User: What chemical problem does this site on a bacterial heme-binding protein pose for a nanobody?

Model: Its helices and loops mix greasy side chains and exposed backbone with charged groups. A binder must cover the former without burying the latter unpaired. All structures and outcomes here are predictions from modelled interfaces, not measurements.

User: The target is MLGNAKYITLEAAQMMAAAGEAEARKNNWNVAIAILDGGANLILFQKMDDTQLGSIDVAIGKARTAVNFKRPTKAIEELIAGGRAGFLALEGVTPLQGGLPVIVDGKAIGAVGVSGVLSAQDEQVAQAAINALG
The starting nanobody, numbered sequentially rather than by an antibody scheme, is QVQLVESGGGLVQAGGSLRLSCAASGFIPGIVFAHWYRQAPGKEREWVAAIIIEDGRPHYADSVKGRFTISRDNAKNTVYLQMNSLKPEDTAVYYCNVLKMLSPTRFRQYWGQGTQVTVSA

Predicted complex (target, then binder):
């Protein structure tokens, strides 16, 4: 039978990106912010001025990994650092902290990926974006 | 291309200490993880410790926690494994491994040639 799931609207993604940007500006950080839907398709991407160009694809990769594996990319980073599934999971994975899934009613309905500063700071911005959903 | 050279192995009595070094050279930008593995004769290679290069967060196998310490010196492109309270079962060839990010979704491993550690009873 068919299921039901919430999805991230463009309006919601815009609110999330604005909240992430505000958190970055409060800390004088320049970051790229990517917001993906539940199918790992890009909804919205924004790059603050002076963000290093390497952060563009990294932010998108973090968001994709977070939604595909339904967990923070920090958890994937720690698995690879822990030597276990790291070699088996490298293909198509961005295993760097700064990606967070959007979980509603136990389902990953999208993700936020952030890159541009230290990995923990990237995640702080991603969390601020998610918190905008209430 | 990255080359890894391990050093610091040798023969030591049980209870002793050794410090292994892994020096990286070549095109180094993009290394994000460093690992130590070991392989005893007739056994499969096993993971020992890892460090996240950006922030120095270490990780250890249960068999070595509290006895081994991984660290890095980013200015020297070198990773260290301080091995204390060594036991005969720590006897193995120790290998350095790094993961280099080529793109956000493509990573390449590099391995050193290994350094022998022998712990006598």
């Amino acid at each position: 039978m068919l299921g039901n799931a919430k999805y991230i609207t463009l309006e919601a993604a815009q609110m999330m990106a604005a909240a992430g940007e505000a958190e970055a500006r409060k800390n004088n950080w320049n970051v790229a912010i990517a917001i993906l839907d539940g199918g790992a398709n890009l909804i919205l991407f924004q790059k603050m001025d002076d963000t290093q160009l390497g952060s563009i694809d990294v932010a998108i990769g973090k968001a994709r990994t977070a939604v595909n594996f339904k967990r923070p990319t920090k958890a994937i980073e720690e698995l690879i650092a822990g030597g276990r599934a790291g070699f088996l999971a490298l293909e198509g994975v961005t295993p760097l902290q700064g990606g967070l899934p959007v979980i509603v009613d136990g389902k990953a309905i999208g993700a936020v990926g952030v890159s541009g500063v230290l990995s923990a700071q990237d995640e702080q911005v991603a969390q601020a974006a998610i918190n905008a959903l209430g | 291309q990255v080359q890894l050279v391990e050093s610091g192995g040798g023969l030591v009595q049980a209870g002793g200490s050794l410090r292994l070094s892994c020096a990286a050279s070549g095109f180094i930008p993009g290394i994000v993880f460093a690992h130590w593995y070991r392989q005893a004769p007739g056994k499969e290679r096993e993971w020992v410790a890892a460090i996240i290069i950006e922030d120095g967060r270490p990780h250890y196998a249960d068999s070595v926690k509290g006895r081994f310490t991984i660290s890095r010196d980013n200015a020297k492109n070198t990773v260290y494994l301080q091995m204390n309270s060594l036991k005969p079962e720590d006897t193995a060839v120790y290998y350095c491994n790094v993961l280099k990010m080529l793109s956000p979704t493509r990573f390449r491993q590099y391995w050193g040639q290994g350094t022998q550690v022998t712990v006598s009873a």
The first round changes V to N at position 32, F to W at position 33 and P to A at position 104. What happens?

Model: Originally, binder V32 touches target L96, F33 meets target E77, I80 and A81, and P104 rests on target D57 and V58, hydrogen-bonding through its backbone to T94. Predicted affinity rises, making this the parent, the design later mutations build on. N32 and A104 keep those contacts, while W33 adds target P95, L96 and a hydrogen bond to E77's backbone. Its larger ring and NH donor plausibly help, though no mutation is isolated.

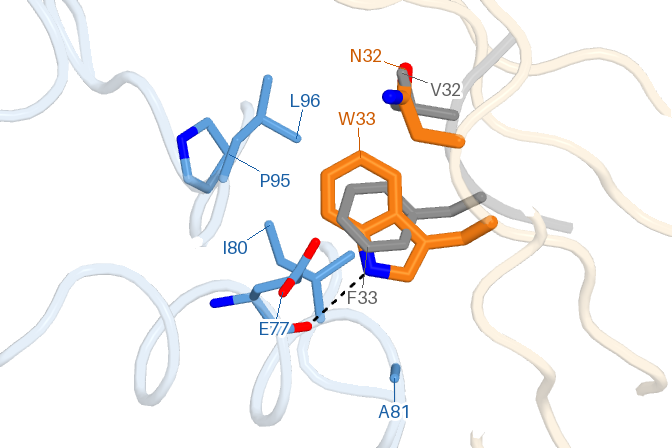
F to W at position 33 and V to N at position 32 near target E77, I80, A81, P95 and L96, with old side chains gray, new ones orange and the target blue. Only one of the repeated predictions is pictured each time, with dashes for its possible hydrogen bonds; the text goes by what most predictions agree on, which may be fewer bonds.

User: What about A to R at position 50, E to D at position 54 and F to I at position 107?

Model: Binder A50 touches target A81, E54 hydrogen-bonds to target S119 beside L118, and F107 covers target L88 and P95. The variant ranks far lower, with no reliable binding geometry. Arginine may crowd A81, or the shorter aspartate may miss S119.

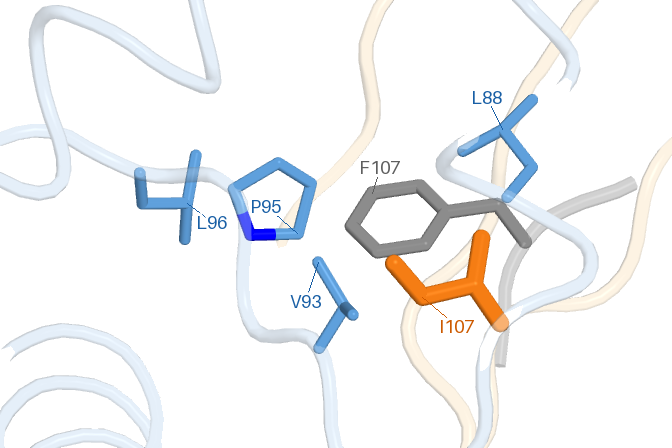
F to I at position 107, near target L88 and P95.

User: And N to W at position 32 with F to L at position 107?

Model: Binder N32 contacts target L96, and F107 target L88 and P95. This is expected to be a much weaker binder. L107 keeps both partners, but W32 finds none, and neighboring W33 loses its hydrogen bond. The added bulk may disturb CDR1.

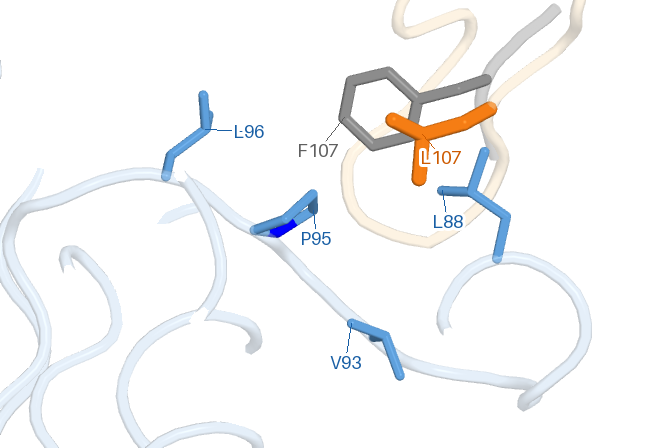
F to L at position 107, beside target L88 and P95.

User: How about N to E at position 32, W to P at position 33 and T to P at position 105?

Model: Binder N32 and W33 adjoin target L96, W33 also grips the E77 helix, and T105 touches target G92 and V93. Predicted affinity falls sharply, and the complex becomes uncertain. Proline removes the indole, and could distort either loop.

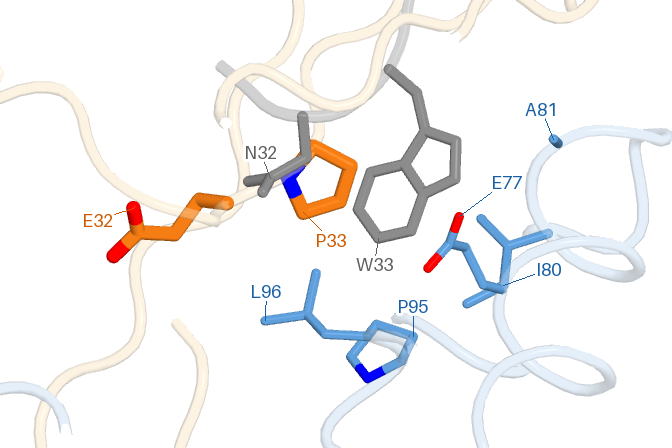
W to P at position 33 and N to E at position 32, near target E77, I80 and L96.

User: What comes of L to V at position 99 and Q to E at position 109?

Model: Binder L99 touches target L88, while Q109 has no lasting partner. The design ranks higher and becomes the parent. V99 retains L88, and E109 stays free. Binder W33 now reaches L88 too, perhaps given room by the smaller valine, although some contacts elsewhere fade.

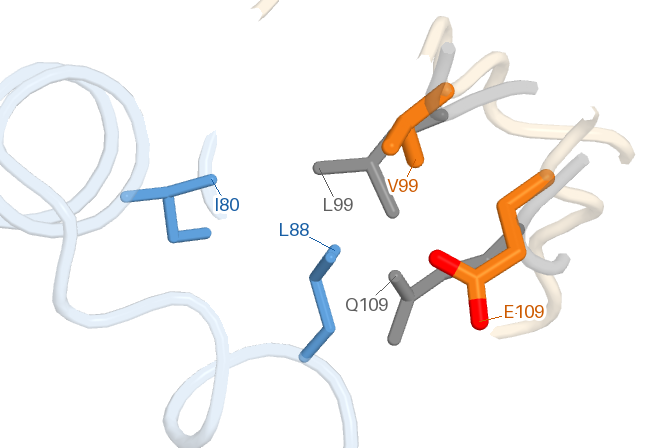
L to V at position 99 and Q to E at position 109, with target I80 and L88.

User: Suppose we change W to N at position 33 and E to V at position 54?

Model: Binder W33 spans target E77 to L96, and E54 bonds to target S119. The pair is expected to hurt greatly. N33 only grazes target I80 and A81, and V54 just brushes target L118. Losing both the broad ring and the hydrogen bonds probably explains it.

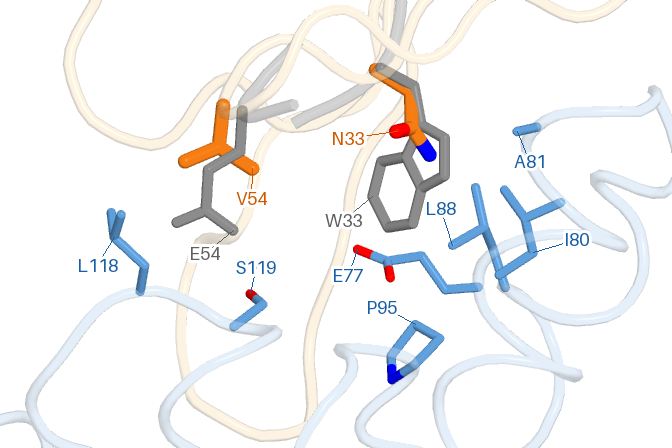
W to N at position 33 and E to V at position 54, near target I80, A81, L118 and S119.

User: Next, H to L at position 35, I to V at position 53 and D to S at position 55?

Model: Binder H35 meets target A81, I53 has no regular partner, and D55 skims target Q97. These mutations are expected to help, and all carry forward. L35 lightly touches target I80, while V53 and S55 stay unengaged. Binder W47 gains target A81, but R57 loses its salt bridge to target E77. The contacts don't clearly explain the gain.

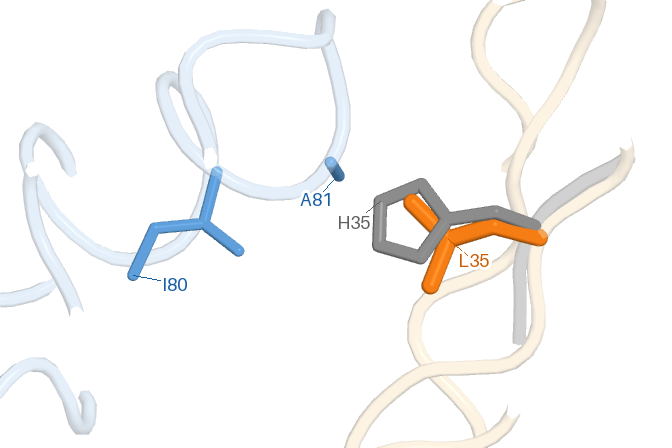
H to L at position 35, beside target I80 and A81.

User: What about W to F at position 33, I to D at position 52 and S to K at position 103?

Model: Binder W33 and I52 both lie against target E77 and A81, I52 also meets target E78, and S103 grazes target V58. Predicted affinity drops steeply, with no dependable arrangement emerging. Aspartate beside those glutamates may be repelled, and phenylalanine lacks tryptophan's donor.

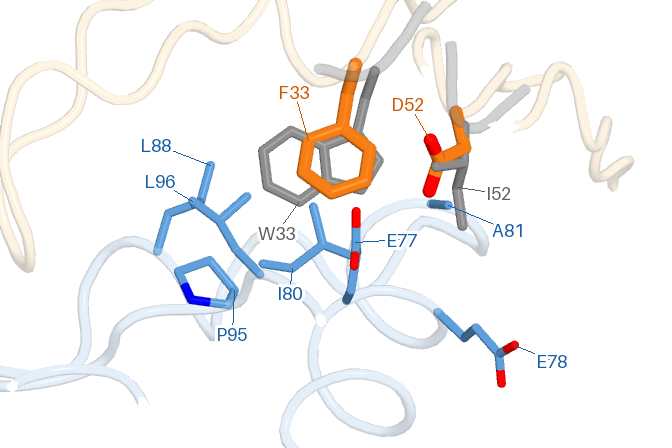
W to F at position 33 and I to D at position 52, near target E77, E78 and A81.

User: And R to Y at position 57, M to V at position 101 and T to L at position 105?

Model: Binder R57 pairs with target E78, near the like-charged K74. M101 covers target P95 and L96, and T105 touches target G92. This ranks far below the parent, and its placement is unresolved. Tyrosine cannot form the salt bridge, and valine may lack methionine's reach.

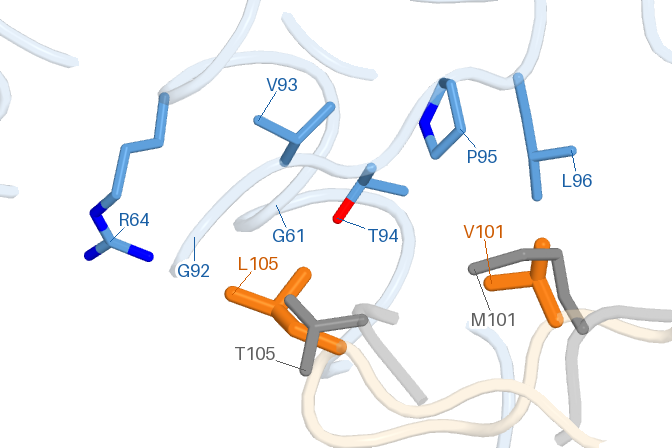
T to L at position 105 and M to V at position 101, along target G92 to L96.

User: How do W to F at position 33, V to I at position 53 and E to Q at position 109 fare?

Model: Of these, only binder W33 engages the target, at E77, I80, A81, L88 and P95. A much weaker binder is expected. F33 keeps E77, I80 and A81 but loses the rest, hydrogen bond included. I53 stays free and Q109 only brushes L88, making the smaller ring the likeliest cause.

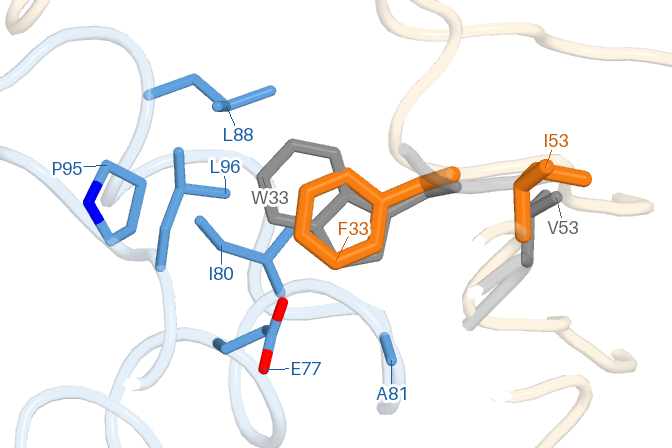
W to F at position 33 and V to I at position 53, with target E77, I80, L88 and P95.

User: What of H to P at position 59 and F to W at position 107?

Model: Binder H59 touches target A81, and F107 target L88. Predicted affinity falls a long way. Both contacts survive and W107 adds target P95, but binder R57 loses its salt bridge and M101 loses P95. Proline may distort CDR2, or tryptophan may displace M101.

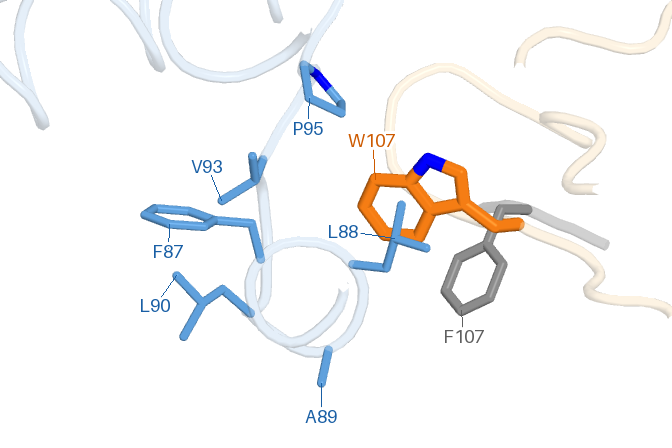
F to W at position 107, near target L88 and P95.

User: And E to K at position 54, R to Y at position 57 and F to A at position 107?

Model: Binder E54, R57 and F107 engage target S119, E78 and L88, respectively. The combination is expected to hurt badly. Y57 disengages, while K54 and A107 only skim their partners. Lost polar pairing and hydrophobic cover probably add up.

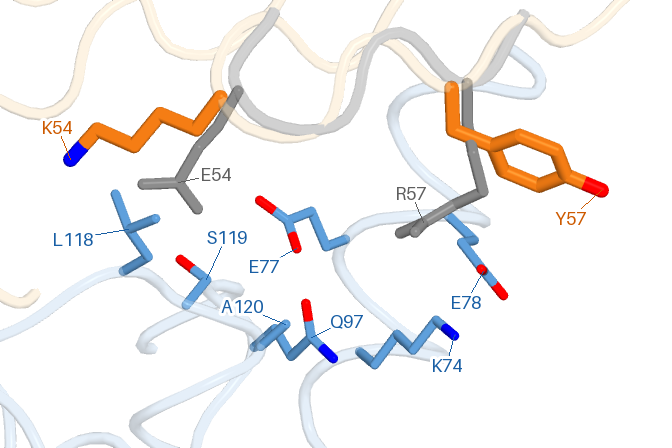
E to K at position 54 and R to Y at position 57, near target E78, L118 and S119.

User: How about M to K at position 101 and A to M at position 104?

Model: Binder M101 covers target P95 and L96, and A104 meets target D57, V58 and T94. The result ranks much lower. M104 preserves its contacts, but K101 loses P95. A charge likely suits this greasy patch poorly.

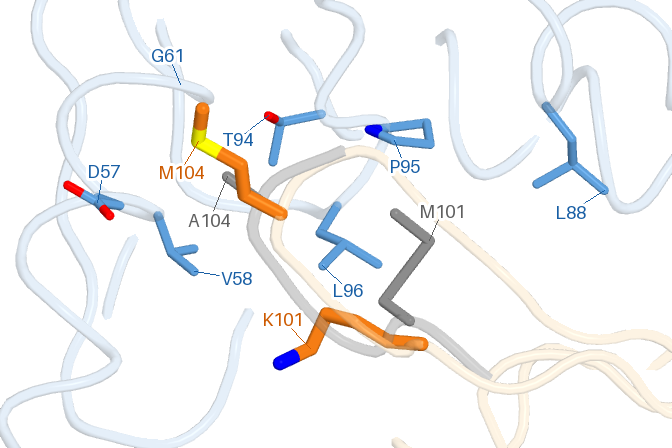
A to M at position 104 and M to K at position 101, near target V58, P95 and L96.

User: What happens with R to H at position 57, A to M at position 104 and F to H at position 107?

Model: Binder R57 pairs with target E78, A104 bonds to target T94, and F107 touches target L88. Predicted affinity falls. M104 and H107 hold their contacts, but H57 makes none, so the missing salt bridge may contribute.

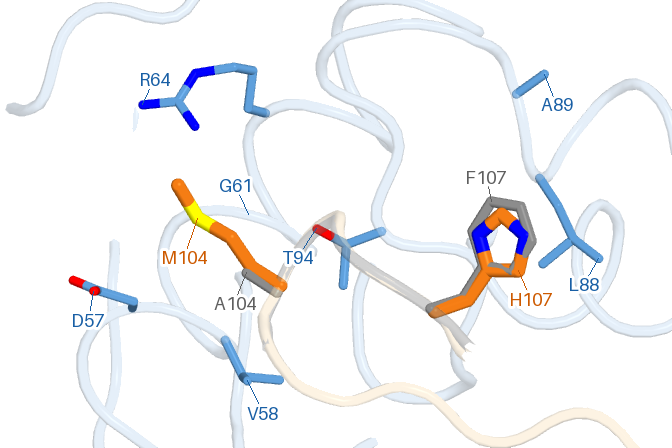
A to M at position 104 and F to H at position 107, near target V58, L88 and T94.

User: And N to E at position 32, R to F at position 57 and F to M at position 107?

Model: Binder N32 grazes target L96, R57 pairs with target E78, and F107 meets target L88. This is expected to be a far weaker binder, without a trustworthy docked structure. Removing a positive charge and adding a negative one may be costly near the target's glutamates.

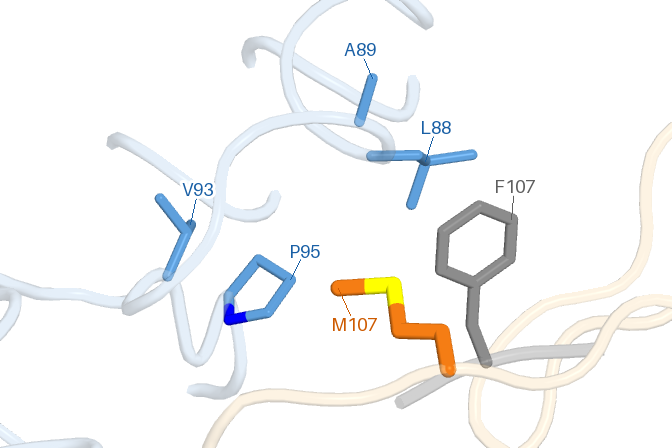
F to M at position 107, near target L88 and P95.

User: Which design comes out best, and what does this target want?

Model: The seventh round's design, which also carries the first and fifth rounds' mutations, ranks far above the start and has a confidently modelled interface: QVQLVESGGGLVQAGGSLRLSCAASGFIPGINWALWYRQAPGKEREWVAAIIVESGRPHYADSVKGRFTISRDNAKNTVYLQMNSLKPEDTAVYYCNVVKMLSATRFREYWGQGTQVTVSA

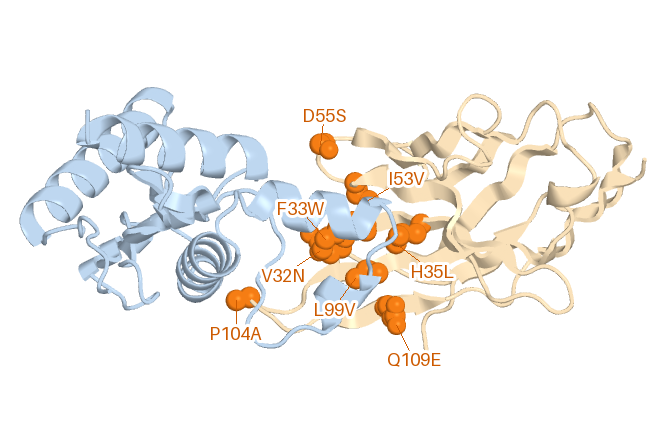
The final complex, with the target pale blue, the binder pale orange and side chains changed from the start as orange spheres.

The predictions favor a large aromatic donor at binder position 33, where tryptophan bonds to target E77's backbone and spans I80, A81, L88 and P95. Binder W47, A50, I52 and H59 surround target A81. They also favor acidic E54 reaching target S119, basic R57 pairing with target E78, and hydrophobic V99, M101 and F107 covering target L88, P95 and L96. Binder position 104 keeps its backbone bond to target T94 with every side chain tried.

Since mutations come in groups, the cautions are inferences: avoid shrinking binder W33, adding bulk at 32, putting charges at 50, 52 or 101, introducing prolines into the loops, or giving up E54, R57 or F107.